A binder for this site on a Nocardia anti-sigma factor antagonist faces a mixed chemical problem. Aromatic and aliphatic side chains lie among charged groups, so covering the nonpolar surface risks stripping water from polar atoms that then need new partners. All structures here are models, and every binding outcome is predicted from them, not measured.

Target sequence: MPNRPDPLDRLRVSLTAPSDTVTLCALAGEVDFYTAELFRSRLTDALGNAASTVVIDLSQVTFFGVAGLHVLLAARSSAERTERRIRLVTGPRCVNRLLAAAGDVAAFDTTDNLADALLAA

Starting 75-residue minibinder: SEDEDYESQEKLRKIEESGDDEDLAIHIKVYAKFLKSNGGNSPASFHDFLKDLKKAINERREKQPSKKKKKKHKQ

Structure prediction before any mutation:
């Protein structure tokens, strides 16, 4: 019997296409060492879509740790290789704290307003 | 073992949640080191990561004498 929590109980990731140019990857719940693979897999799917911009909405996360930051850094590298943009919707203290601690290495295009992220091309 | 790695992951998360911003910066650096040595998506050994992280945090705290005094005088 596994005594690990099921990642699907702790993190929900939804992929939607609010426009022809944007794929929205919205997270709710916790991104830690256990759930980061789910996040990575779903974000890889989002970057495989035709849209030129991937918006990653972190506004509903309740924990976002170093494993999540690494997924974001890898996704940014992938997006740069494929001429895609990544934009983050932030807001939660855990996200803001982590990005600040990472410094210039983790400089992302961020906003705290989802509507702004979806409209500004 | 998987049970040992799971326990290490839980301890790592607790350190991440409870540490100050300087501890979090150390977390980021040590995690990146272990990912590069494993070539990818996760540390090969969360136990070794935990051990190295605790060492790095302790070394930084020993270089900051004013923080040792804060713990004794604040409730």

Every change is in the binder. Each variant is compared with the parent sequence, the best design up to that point.

With p.Tyr6Val + p.Leu24Asn, predicted binding is far weaker, and the complex cannot be modeled reliably. In the parent, Tyr6 of helix 1 lies against target Arg4 and Pro5, while Leu24 of helix 2 meets target Arg97, Leu98 and Ala101. Valine has less reach than tyrosine, and asparagine brings a polar amide to a largely nonpolar patch. Either could be responsible.

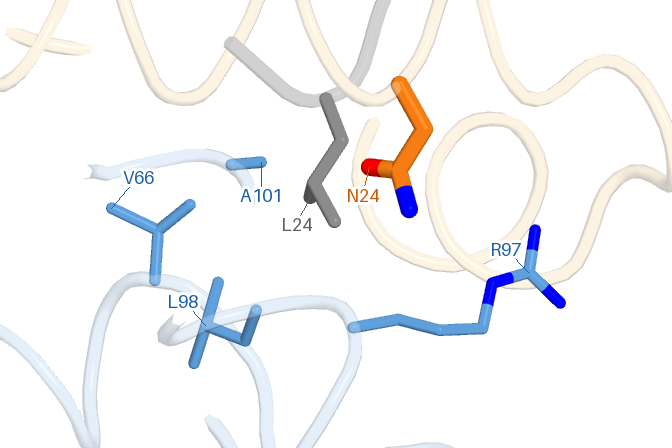
Binder p.Leu24Asn beside target Val66, Arg97, Leu98 and Ala101, with the old side chain gray, the new one orange and target residues blue. These views use one predicted model apiece and draw its polar contacts as dashes; the text counts only contacts that most of the models share.

The variant p.Leu12Lys + p.Phe46Met ranks far worse, with no trustworthy binding position. Leu12 in helix 1 and Phe46 in helix 3 both normally touch target Phe33. Placing a charge beside that ring while removing an aromatic partner plausibly spoils its nonpolar surroundings.

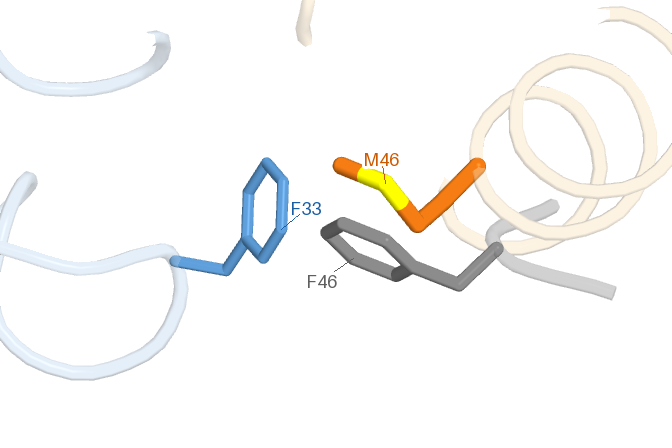
Binder p.Phe46Met near target Phe33, with the variant overlaid on the earlier design's pose.

For p.Leu35Ser + p.Asn41Tyr, the predicted effect is negative. Ser35 in helix 2 retains leucine's contact with target His70 and adds a hydrogen bond to it. In a binder loop, residue 41 leaves target Arg40 for Phe33. Binder Gln9 gains target Tyr34, but binder Phe49 loses Phe33. A new hydrogen bond evidently does not guarantee a net gain.

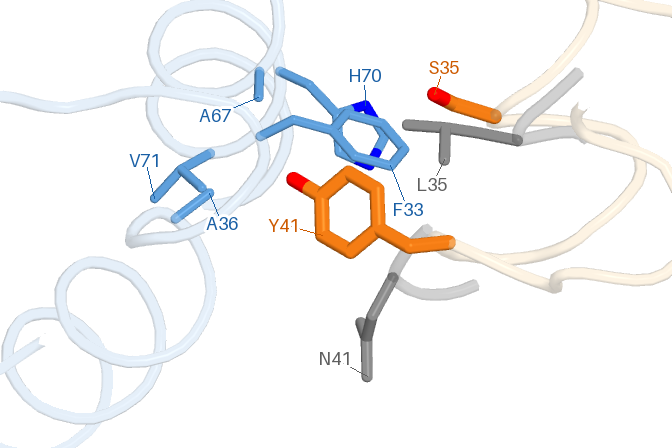
Binder p.Leu35Ser + p.Asn41Tyr with target Phe33, Ala36, Ala67, His70 and Val71, the old binder overlaid on the new pose.

Combining p.His27Phe + p.Tyr31Val is predicted to diminish binding sharply and leaves the placement uncertain. Along the parent's helix 2, His27 touches target Val66, and Tyr31 spans target Phe33, Val66, Ala67 and His70. Valine probably cannot cover that breadth, although the phenylalanine may share the blame.

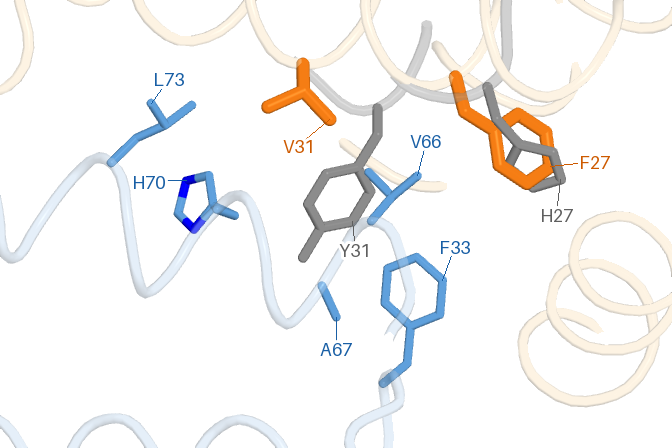
Binder p.His27Phe + p.Tyr31Val with target Phe33, Val66, Ala67, His70 and Leu73.

The single change p.Glu17Leu ranks worse. Both side chains rest on target Phe63 from helix 1. Elsewhere, binder Tyr6 gains target Tyr34 and binder Asn41 loses target Arg40. The contacts offer no clear cause, but a more hydrophobic neighbor for Phe63 brings no benefit here.

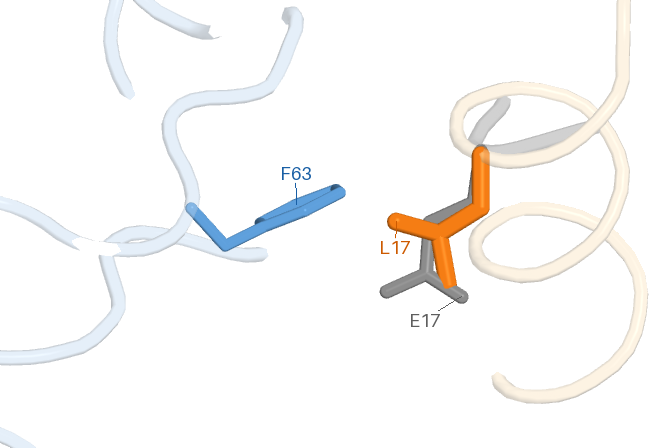
Binder p.Glu17Leu beside target Phe63.

Predicted binding is much weaker for p.Glu16Ala + p.Ala25His, which yields no dependable complex. The parent's Glu16, in helix 1, lies over target Phe63, Gly65 and Val66 and hydrogen-bonds to the Val66 backbone, which alanine's methyl group cannot do. Ala25 in helix 2 only grazes target Ala101, so histidine might also crowd its surroundings.

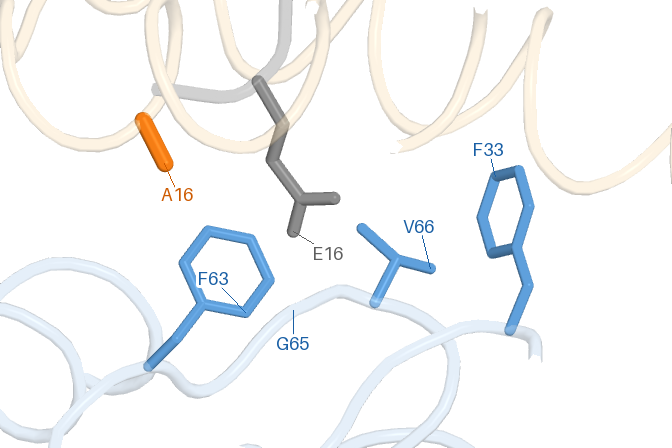
Binder p.Glu16Ala with target Phe33, Phe63, Gly65 and Val66.

Next, p.Gly19Ala is predicted to boost binding. This loop residue between helices 1 and 2 keeps its backbone hydrogen bond to target Arg97, while binder Tyr6 gains target Tyr34 and binder Ile28 gains target Val66. Alanine allows fewer backbone conformations than glycine and may steady the turn with little added bulk. This variant becomes the parent sequence.

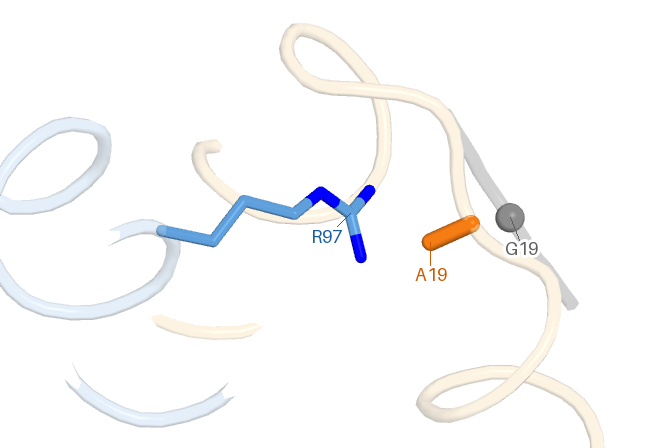
Binder p.Gly19Ala near target Arg97.

On that background, p.Asn41Met ranks worse. Asparagine contacts target Arg40, including through a backbone hydrogen bond, whereas methionine lies against target Phe33. Binder Ile28 gains a backbone hydrogen bond to target His70, but binder Glu16 stops packing against target Gly65 and Val66, and binder Glu17 leaves target Phe63. The new contact may disturb the fit elsewhere.

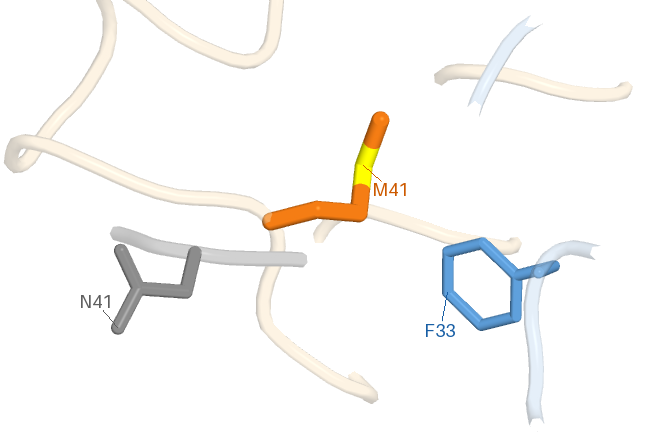
Binder p.Asn41Met near target Phe33, with the old binder overlaid on the new pose.

With p.Glu16Gln + p.Leu35Ile, predicted binding is stronger. Gln16 keeps target Phe63, Gly65 and the hydrogen bond to the Val66 backbone, gives up packing against Val66, and adds a hydrogen bond to the target Phe64 backbone. Unlike a carboxylate, an amide can donate as well as accept, which may suit this target loop. Ile35 touches target His70 as leucine did. Binder Tyr31 now hydrogen-bonds to His70, while binder Ile28 loses Val66. The credit cannot be divided, and both changes join Ala19 in the parent sequence.

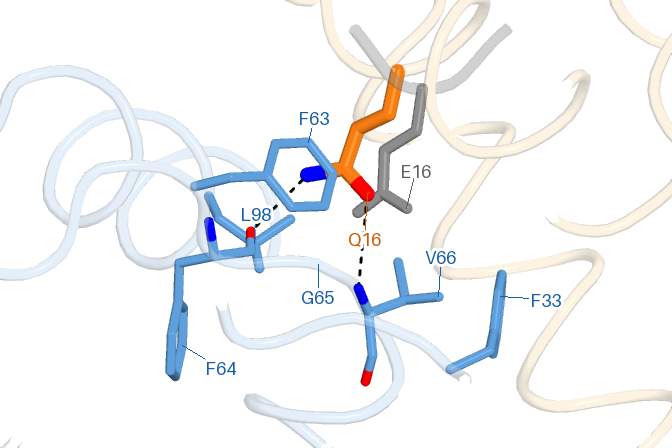
Binder p.Glu16Gln with target Phe33, Phe63, Phe64, Gly65, Val66 and Leu98.

The predicted effect of p.Asp21Glu is negative. Either acid forms a salt bridge from helix 2 to target Arg97, but the variant lacks the hydrogen bond from binder Tyr31 to target His70. The shorter aspartate may hold the charge in a more favorable position.

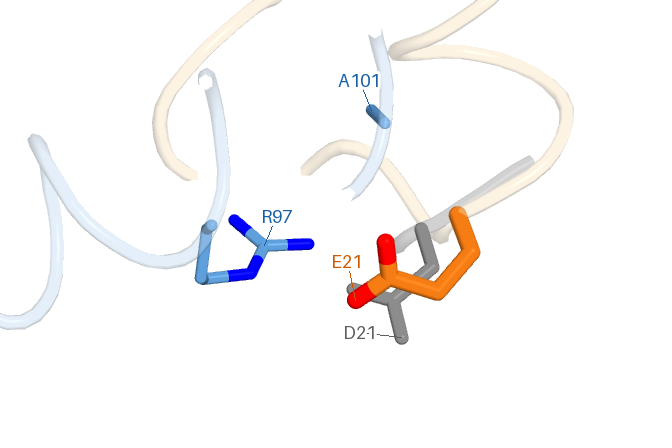
Binder p.Asp21Glu near target Arg97 and Ala101.

The pair p.Gln9Leu + p.His73Ile ranks worse. In helix 1, Leu9 preserves glutamine's contact with target Phe33 and also reaches target Tyr34. Binder residue 73, near the C terminus, makes no lasting contact in either form.

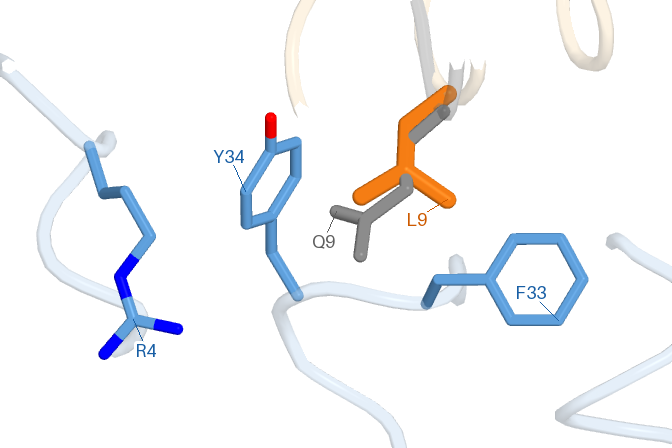
Binder p.Gln9Leu, from the paired variant, with target Arg4, Phe33 and Tyr34.

Alone, p.Gln9Leu is also predicted to diminish binding, so this change suffices for a loss. Leucine again adds target Tyr34 to Phe33, and this time binder Tyr31 loses its hydrogen bond. Perhaps the position is exposed enough to prefer a polar amide.

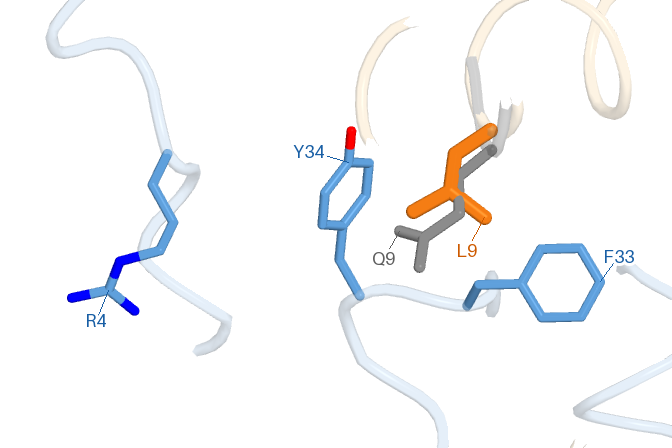
Binder p.Gln9Leu with target Arg4, Phe33 and Tyr34.

Under p.His27Tyr, predicted binding is essentially unchanged, and the parent sequence stays. Either ring touches target Val66, suggesting room for a larger aromatic group. The bond between binder Tyr31 and target His70 disappears here too, so its loss alone is a poor explanation for other outcomes.

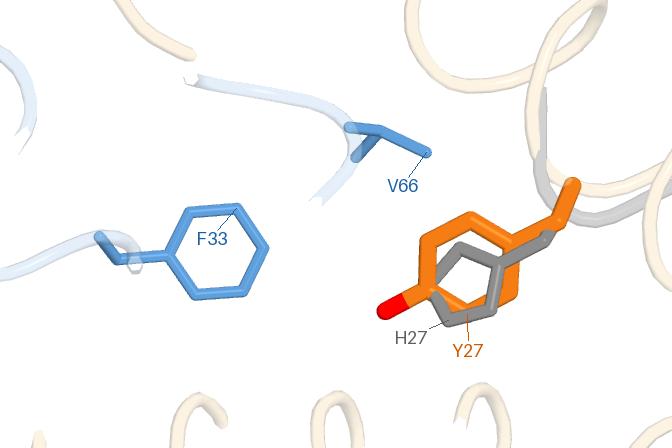
Binder p.His27Tyr near target Phe33 and Val66.

The variant p.Asp20Ser + p.Asn41Met ranks far worse. Loop residue 20 only brushes target Arg97 in either form, though serine removes a nearby negative charge. Asn41 has no persistent target partner in this parent, while Met41 reaches target Phe33. Binder Phe49 loses that ring, and binder Tyr31 loses its hydrogen bond.

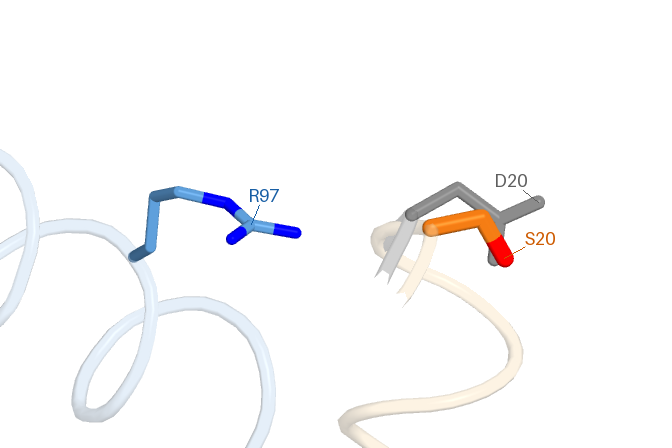
Binder p.Asp20Ser near target Arg97.

By itself on this parent, p.Asn41Met gives weaker predicted binding. Methionine again meets target Phe33, binder Glu2 gains target Arg4, and binder Tyr31 loses its hydrogen bond. The drop is smaller than with Ser20 present, suggesting that Asp20 helps, perhaps by attracting target Arg97 from a distance.

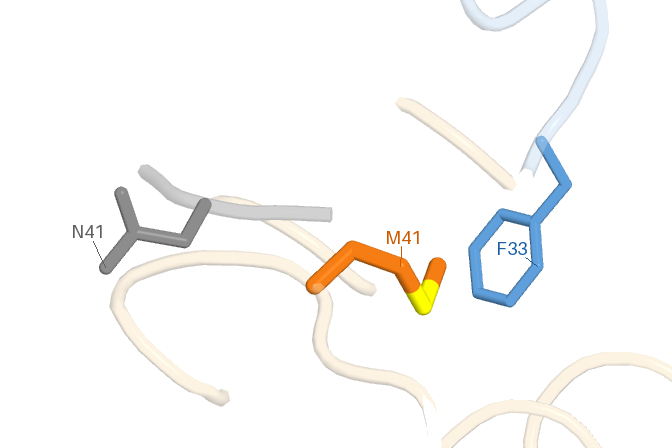
Binder p.Asn41Met beside target Phe33, with the old binder overlaid on the new pose.

For p.Ala19Leu, the predicted effect is negative. The backbone hydrogen bond to target Arg97 survives, but leucine's bulk finds no new partner. Binder Gln16 loses target Gly65, and binder Tyr31 loses its hydrogen bond. Since alanine outranks both glycine and leucine, the turn seems to favor restraint without bulk.

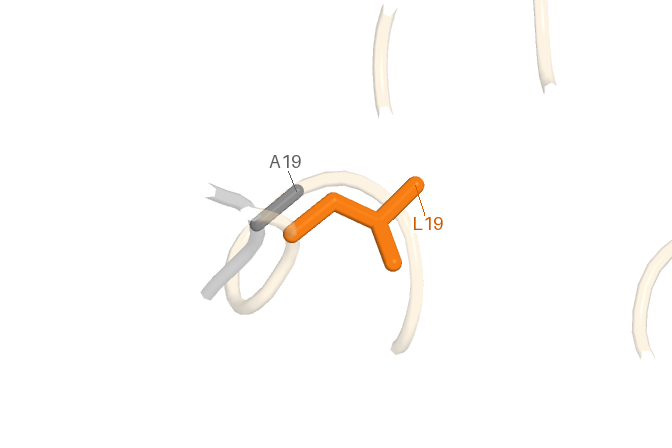
Binder p.Ala19Leu, with no target residue close enough to be drawn.

The best design overall carries p.Glu16Gln + p.Gly19Ala + p.Leu35Ile. It ranks better than the start, and its interface is modeled with confidence.

Final sequence: SEDEDYESQEKLRKIQESADDEDLAIHIKVYAKFIKSNGGNSPASFHDFLKDLKKAINERREKQPSKKKKKKHKQ

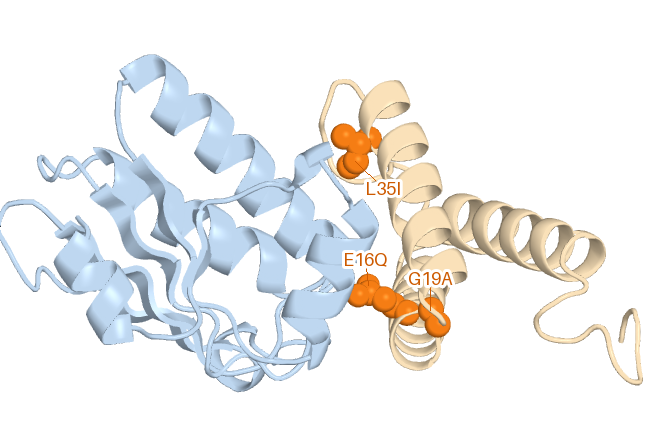
The whole final complex, with the target pale blue, the binder pale orange and side chains that differ from the start as orange spheres.

For this target, the predictions favor a nonpolar core with well-placed polar groups around it. Binder Leu12, Tyr31, Phe46 and Phe49 surround target Phe33, with Tyr31 extending to His70, while binder Leu24 and Ile28 cover the patch around target Leu98 and Ala101. The evidence for these comes from paired changes or contacts alone. Binder position 27 accepts histidine or tyrosine, and Gln16 together with Ile35 suits the target's Phe63 to His70 stretch. Near target Arg97, the models prefer a small Ala19 and the short acids Asp20 and Asp21. Binder Arg13 forms salt bridges with target Glu30 and Asp32, though no variant tests it.

The predictions argue against shrinking or charging the core, adding bulk at binder position 19, and replacing binder Gln9, Glu17 or Asn41 with large hydrophobic residues, even where these touch more of the target's aromatic surface.